The target is an SCP2 domain-containing protein from Cercospora.

Target sequence: MGNLASDNSSTRVFDNIRQTIIDNQDTSQKAIKEIGGIFAFELAGDEGGVWHVDLKESGTVNEGFAPQGKAYDVLFQLEVSDFEQPIDETEGVSNELSSSGRMTVSGKTELAAHLEKVFELGRDMPNFGTL

Starting nanobody, numbered sequentially along the chain: EVQLVESGGGQVETGGSLRLSCQASGSVSGIILMAWFRQRPGKEREFVATISIIRGWLTYGSSVKGRFTISRDNAKSTVYLQMNSLKPEDTAVYYCYAREDTTPSWGQGTQVTVSS

Folding the sequences together gives this model.
């Protein structure tokens, strides 16, 4: 269960974020300094799941709300289909999702200002100048 | 502050079923989600299932999807984990988890042992 999840947009995005961080250590450390937060995502739908991106210390990306022994700083809850839209390089989509009620943000909500940078890390061709 | 108490663990044969319960007490009105995690022998604690109070969504880890069902008693601050078609690899300590704001709370854990 899960190997065919390569067509699962949530798994692909988080695998991309992980690989971008691994392949670009200098850029990743800059992002950690600028963002300083653990981002958790609960994505509803058949292809959804619970994921986290640690942009506070470790730079790790895994299933679950946070790395073991840590707590998320901000939680985003949305449908997996709405999660896919920002990956298509649509600017401002995170603000639109929040204002429309399609995405719920809880915790340290000021960190939501960095959400589009997190989406950029997950693109197939990230623009590091934007990060 | 939230306190979590698990119950329902025990020993069961392969193919059997168990139902775990987790009762939350204390400042429960601020809970935004409850979840189950497990720690298998020699492994790190891993996500099993969650129920979001805000959205009402149920989300499962890939290893248990289709076999486990999380549910909640709305009148009580209690969540359940129905575990069916149990396998030896489901042997673990199962932990209840609750979240209020950014503060997690963990239960003490309950042992589930699935024998051949």
């Amino acid at each position: 269960m899960g190997n065919l999840a390569s067509d699962n947009s949530s798994t692909r995005v988080f695998d991309n974020i992980r690989q971008t961080i691994i392949d670009n250590q200098d850029t990743s450390q800059k992002a950690i300094k600028e963002i300083g937060g653990i981002f958790a995502f609960e994505l509803a739908g058949d292809e959804g799941g619970v994921w986290h991106v640690d942009l506070k210390e470790s730079g790790t990306v895994n299933e679950g709300f946070a790395p073991q022994g840590k707590a998320y700083d901000v939680l985003f809850q949305l449908e997996v289909s709405d999660f896919e839209q920002p990956i298509d390089e649509t600017e401002g989509v995170s603000n639109e999702l929040s204002s429309s009620g399609r995405m719920t943000v809880s915790g340290k909500t000021e960190l939501a200002a960095h959400l589009e940078k997190v989406f950029e890390l997950g693109r197939d061709m990230p623009n590091f100048g934007t990060l | 502050e939230v306190q979590l108490v698990e119950s329902g663990g025990g020993q069961v044969e392969t193919g059997g079923s168990l139902r775990l319960s987790c009762q939350a007490s204390g400042s429960v009105s601020g809970i935004i989600l409850m979840a189950w995690f497990r720690q298998r022998p020699g492994k790190e604690r891993e996500f099993v299932a969650t129920i979001s109070i805000i959205r009402g969504w149920l989300t499962y880890g890939s290893s248990v999807k289709g076999r486990f069902t999380i549910s909640r008693d709305n009148a009580k601050s209690t969540v359940y984990l129905q575990m069916n078609s149990l396998k030896p690899e489901d042997t673990a300590v199962y932990y209840c988890y609750a979240r209020e704001d950014t503060t997690p709370s963990w239960g003490q854990g309950t042992q589930v042992t699935v024998s051949s």

All structures and binding outcomes here are computational estimates, and none has been measured.

The first round swaps the nanobody's Thr59 to Pro, in CDR2. The starting design has no reliably modelled placement on the target, so the threonine has no known partners. The variant ranks worse. It is just as hard to place, leaving no contacts to explain the drop.

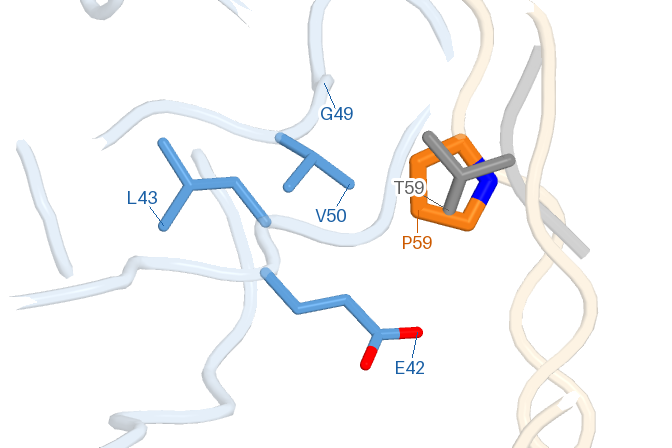
Thr59 to Pro near target Glu42, Leu43, Gly49 and Val50, with the old side chain gray, the new one orange and the target's residues blue. Throughout, dashed lines are the polar contacts of just the one model drawn; some don't hold up in repeat predictions, and the text doesn't count them.

Round two changes Leu33 to Asp in CDR1, again with no dependable contacts to start from. Computed binding hardly moves, and the placement remains uncertain.

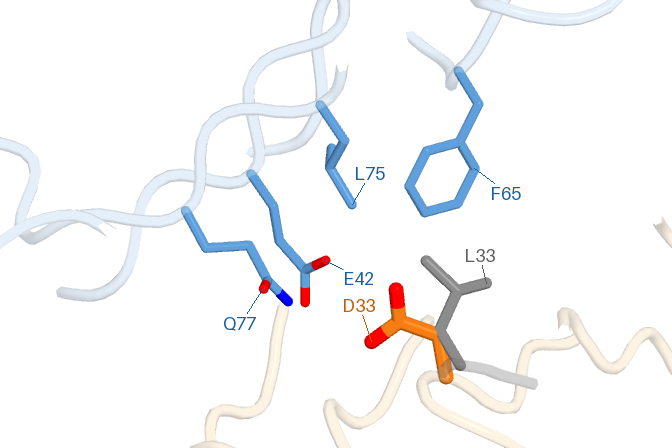
Leu33 to Asp beside target Glu42, Phe65, Leu75 and Gln77.

Round three pairs Leu33 to Asp with its neighbor, Met34 to Ile, in the still unplaced starting design. Predicted affinity increases sharply, and this becomes the working design. Asp33 now packs against the target's Phe65 and hydrogen-bonds to its Gln77, despite lying near the like-charged Glu42. Ile34 has no consistent target contact, yet it is the only difference from round two. It may act from within, with its branched side chain steadying the loop. Whether it would help without Asp33 is untested.

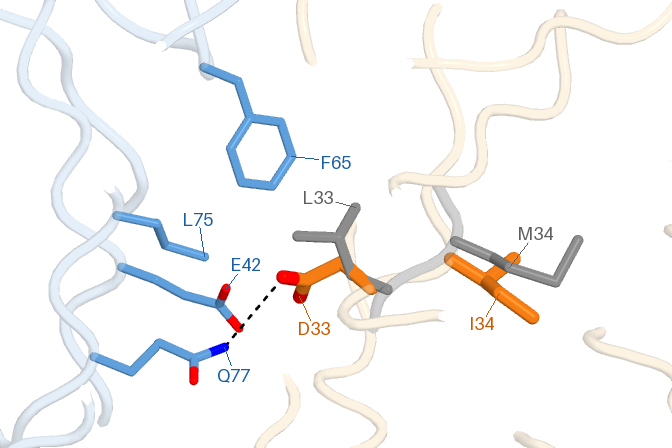
Leu33 to Asp and Met34 to Ile, with target Glu42, Phe65, Leu75 and Gln77.

Next comes Asp101 to Lys in CDR3, where the aspartate shares a backbone hydrogen bond with the target's Tyr72. Computed binding goes down steeply. The lysine only grazes Tyr72 and Gly107, while the nanobody's Thr102 now meets the target's Lys108. Since a backbone bond is lost, the longer, oppositely charged side chain probably shifts the loop.

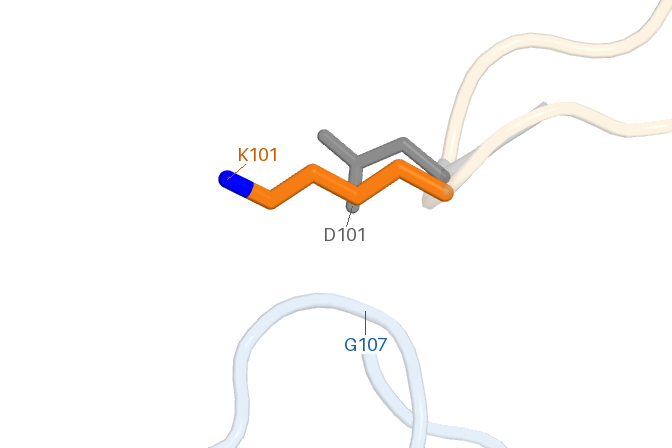
Asp101 to Lys next to target Gly107.

Round five tries Thr59 to Pro in the working design, where the threonine rests on the target's Gly49 and Val50. The swap is predicted to diminish binding. Proline keeps those contacts and adds the target's Glu42, which gains a hydrogen bond from the nanobody's Ser52 but loses touch with its Thr50. The rigid ring may distort the local backbone.

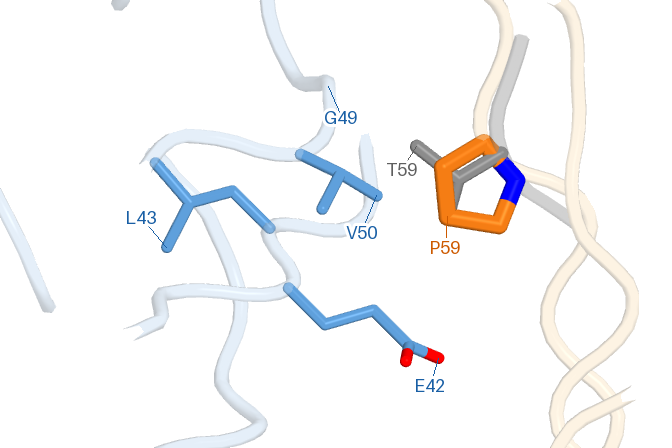
Thr59 to Pro among target Glu42, Leu43, Gly49 and Val50.

Round six takes the same Thr59 to Gln, again changing the side chain that lies on Gly49 and Val50. This ranks much worse, and the complex can no longer be modelled with confidence. A long side chain may not fit so close to the target's strand.

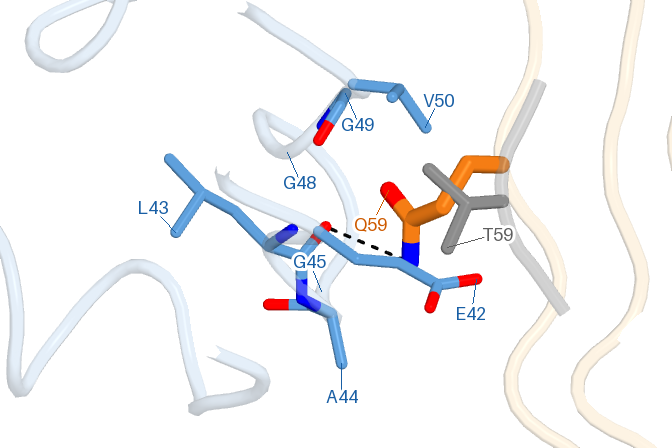
Thr59 to Gln with target Glu42, Leu43, Ala44, Gly48, Gly49 and Val50.

Round seven swaps Asp33 to Thr, at the residue that touches the target's Phe65, bonds to Gln77 and sits near Glu42. Predicted affinity is far lower, and the placement becomes uncertain. Removing the apparent charge repulsion does not pay, perhaps because threonine cannot reproduce the aspartate's bond to Gln77.

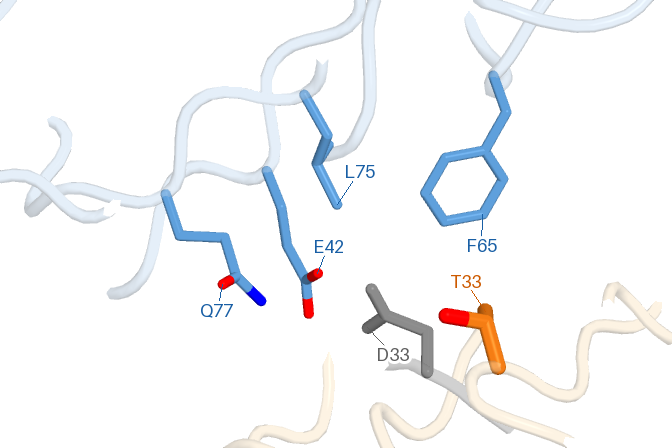
Asp33 to Thr beside target Glu42, Phe65, Leu75 and Gln77.

Round eight makes two CDR2 swaps, Ser52 to Arg and Arg55 to Ser. Ser52 hydrogen-bonds to the target's Gln77. Arg55 packs along Gln77 and bonds to its backbone, to the backbone of Gly101 and to Thr104. Computed binding falls a long way, with no convincing placement left. Crowding at 52, lost reach at 55 or both could be responsible.

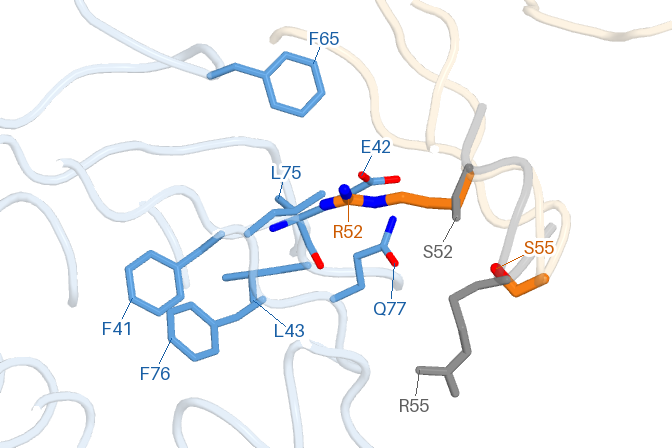
Ser52 to Arg and Arg55 to Ser, laid onto the earlier design's pose, with target Phe41, Glu42, Leu43, Phe65, Leu75, Phe76 and Gln77.

In round nine, CDR3's Thr102, which leans on the target's Asp73, goes to Met. Predicted affinity decreases. Methionine keeps Asp73 and reaches Lys108 too, but a greasy, flexible chain may be a poor match for these charged residues.

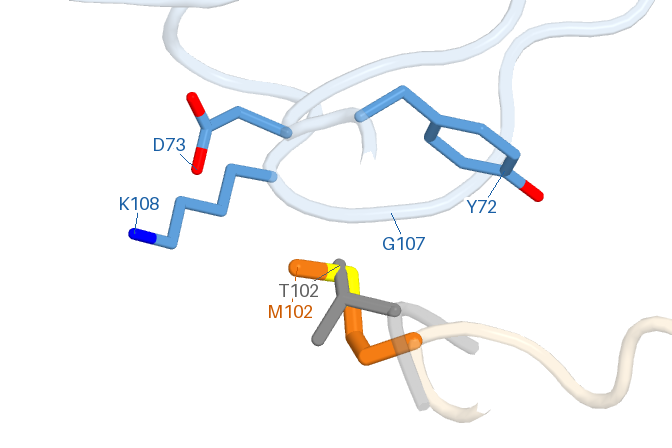
Thr102 to Met near target Tyr72, Asp73, Gly107 and Lys108.

Round ten swaps Asp33 to Trp, putting an aromatic ring at the position that meets the target's Phe65 and Gln77. The design ranks far worse and loses its well-defined placement. Tryptophan is probably too bulky and, like threonine, lacks the carboxylate that bonds to Gln77.

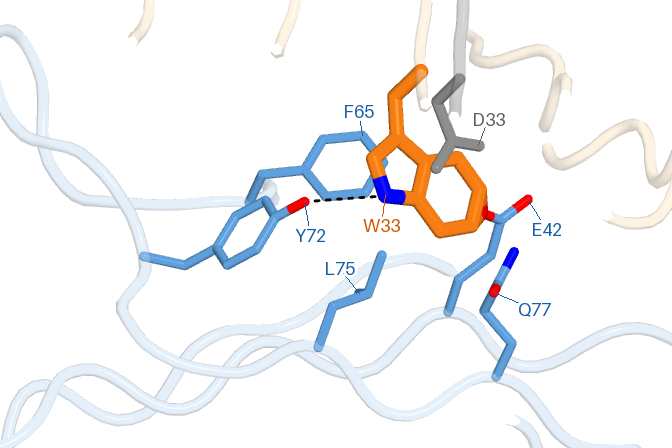
Asp33 to Trp with target Glu42, Phe65, Tyr72, Leu75 and Gln77.

Round eleven changes Thr103 to Ile, at a CDR3 position with no lasting target contact. Computed binding goes down. Isoleucine finds no partner either, so the contacts do not explain the loss.

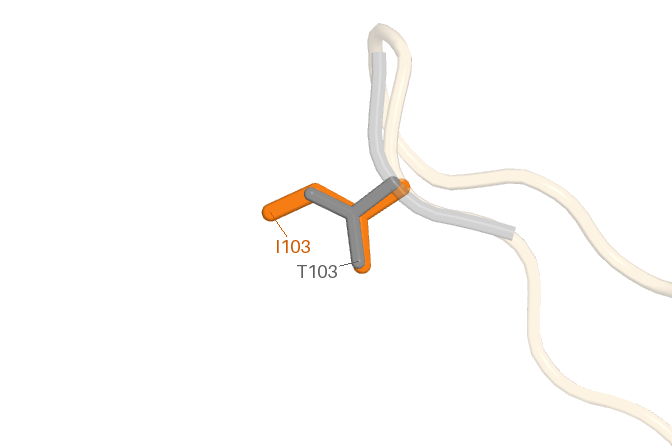
Thr103 to Ile, with no target residue close enough to draw.

Round twelve changes Gly56 to Asp, at a CDR2 position that also has no lasting target contact. Predicted affinity is higher, and Asp56 joins the working design. The aspartate gains no partner, and the nanobody's Thr102 slips off the target's Asp73. The contacts offer no explanation, though replacing a flexible glycine might steady the loop.

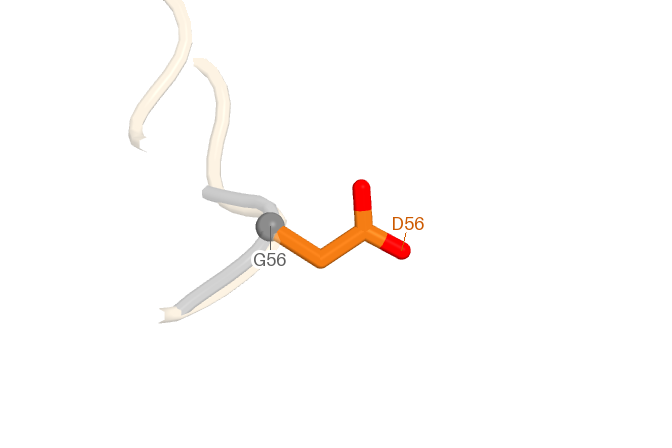
Gly56 to Asp, with no target residue near enough to show.

Round thirteen revisits Thr59 to Pro with Asp56 in place and the threonine still on Gly49 and Val50. Predicted affinity decreases sharply. Proline again adds Glu42, but hydrogen bonds vanish elsewhere: from the nanobody's Asp33 to Gln77, and from its Arg99 to the Tyr72 backbone. The disturbance seems to spread across the interface.

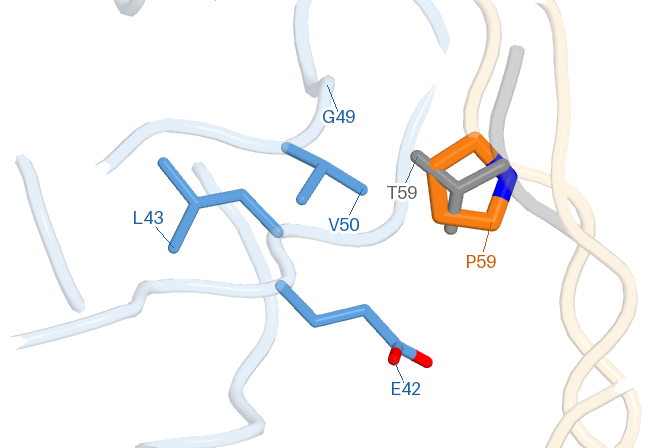
Thr59 to Pro alongside target Glu42, Leu43, Gly49 and Val50.

Round fourteen swaps Arg99 to Ala in CDR3. The arginine packs against the target's Tyr72 and hydrogen-bonds to its backbone. The swap is predicted to boost binding and is carried forward. Alanine gives up the bond but still touches Tyr72. Meanwhile, the nanobody's Asp101 gains a bond to the target's Gly107 backbone, and Thr102 settles against Tyr72 and Asp73. The smaller side chain likely lets the rest of the loop move closer.

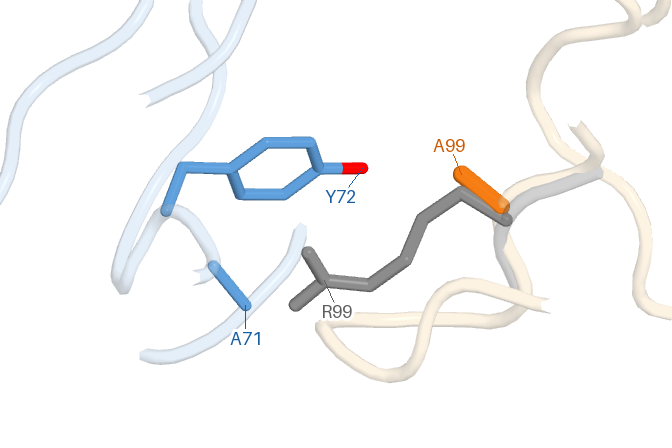
Arg99 to Ala next to target Ala71 and Tyr72.

Round fifteen combines Arg55 to Lys with Thr59 to Ser. The arginine engages the target's Gln77 and Thr104, and the threonine covers Gly49 and Val50. Computed binding stays about level, so the working design stands. Lysine holds both partners, though without the bond to Gln77's backbone. Serine keeps Gly49, drops Val50 and bonds to the target's Leu43 backbone, while the nanobody's Lys65 loses its bond to the Asp46 backbone. These conservative swaps may each be tolerated, or their effects may cancel.

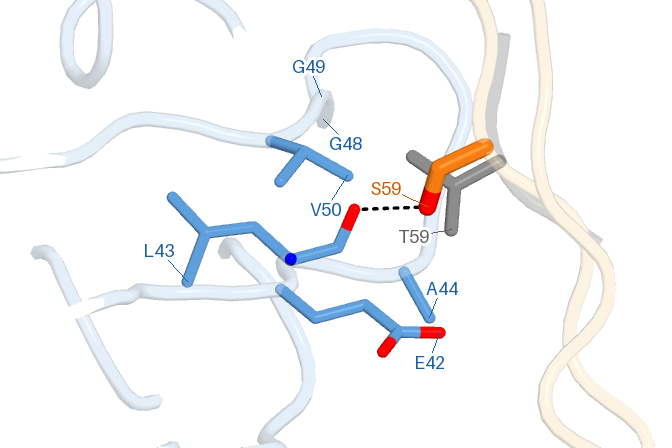
Thr59 to Ser with target Glu42, Leu43, Ala44, Gly48, Gly49 and Val50.

Round sixteen pairs Ser52 to His with Arg55 to Ser. Both old residues hydrogen-bond to the target's Gln77, and the arginine also reaches Thr104. The pair ranks much worse. Histidine still bonds to Gln77, but Ser55 has no stable partner. The nanobody's Asp33 also loses its Gln77 bond, and Thr50 leaves Glu42. Serine looks too short for position 55, although the bulkier histidine could share the blame.

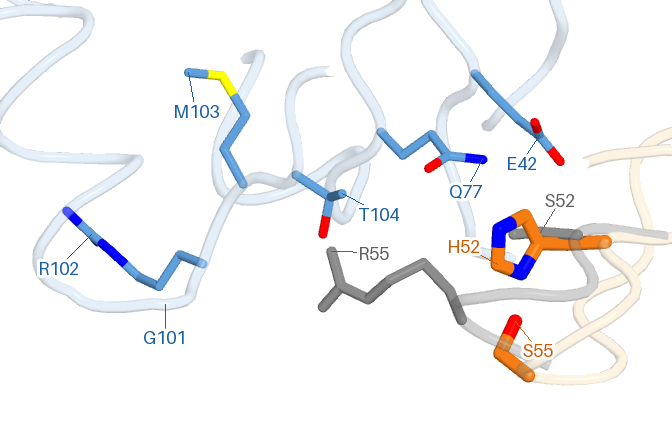
Ser52 to His and Arg55 to Ser near target Glu42, Gln77, Gly101, Arg102, Met103 and Thr104.

Round seventeen tries Arg55 to Phe and Thr59 to Lys, replacing the residues that meet Gln77 and Thr104, and Gly49 and Val50, respectively. Predicted affinity is much lower, and no trustworthy placement emerges. Phenylalanine cannot make arginine's hydrogen bonds, and lysine may be too long for position 59, as glutamine seemed to be. Their effects cannot be separated.

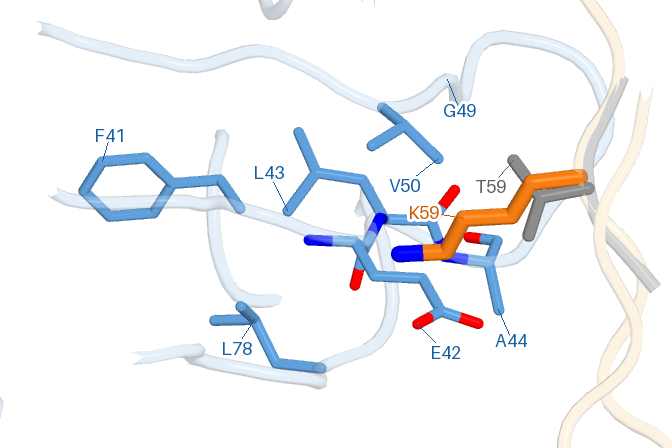
Thr59 to Lys, laid onto the earlier design's pose, with target Phe41, Glu42, Leu43, Ala44, Gly49, Val50 and Leu78.

Round eighteen swaps Ile32 to Met in CDR1 and Thr102 to Arg in CDR3. The isoleucine just brushes the target's Tyr72, Leu75, Gln77 and Ser106, while the threonine sits against Tyr72, Asp73 and Gly107. Computed binding goes down. Met32 packs more firmly on Leu75 and Ser106, but Arg102 leaves the threonine's partners and only skims Ala71. That lost packing may outweigh any gain, though neither swap is tested alone.

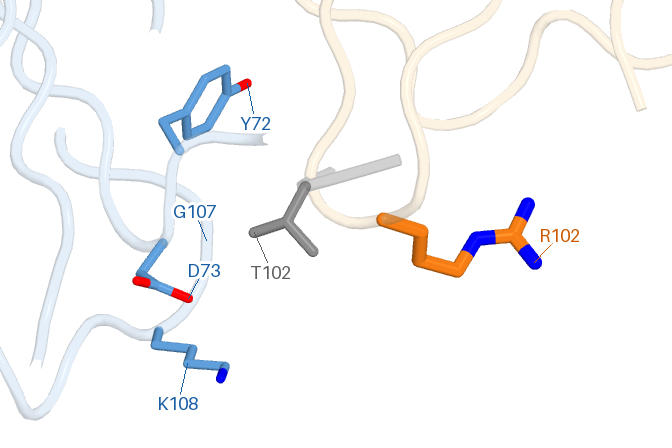
Thr102 to Arg with target Tyr72, Asp73, Gly107 and Lys108.

The best design overall is the one from round fourteen, carrying Leu33 to Asp, Met34 to Ile, Gly56 to Asp and Arg99 to Ala. It ranks far better than the start, and its interface is predicted with confidence.

Final sequence: EVQLVESGGGQVETGGSLRLSCQASGSVSGIIDIAWFRQRPGKEREFVATISIIRDWLTYGSSVKGRFTISRDNAKSTVYLQMNSLKPEDTAVYYCYAAEDTTPSWGQGTQVTVSS

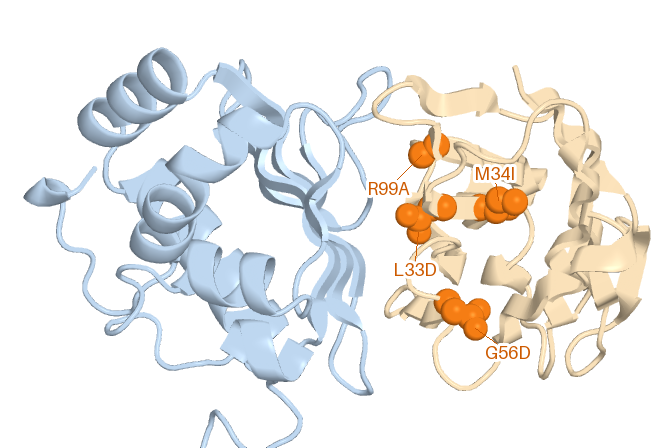
The final complex, with the target pale blue, the nanobody pale orange and the side chains that differ from the start as orange spheres.

For this target, the predictions favor a nanobody that surrounds Gln77 with hydrogen-bonding groups: aspartate at 33, a small serine at 52 and a long, basic side chain at 55 that also reaches Thr104. They favor compact threonine, or possibly serine, at 59 against the target's Gly49 and Val50. Around the target's Tyr72, they prefer a close-fitting CDR3 with Ala99, Asp101 and Thr102. Ile34, Asp56 and Thr103 are also preferred, despite having no consistent target contact.

Aromatic residues supply further modelled packing, although no round tests them. The nanobody's Phe37, Phe47 and Tyr97 gather around the target's Phe65, and its Trp57 lies across Ala44, Gln77, Leu78 and Glu79.

The predictions argue against proline or long side chains at 59, threonine or tryptophan at 33, lysine at 101 and long side chains at 102. They also disfavor enlarging position 52 while shortening 55. Extra contact is no guarantee of better predicted binding here, and trimming a side chain can help when it appears to let its neighbors settle onto the target.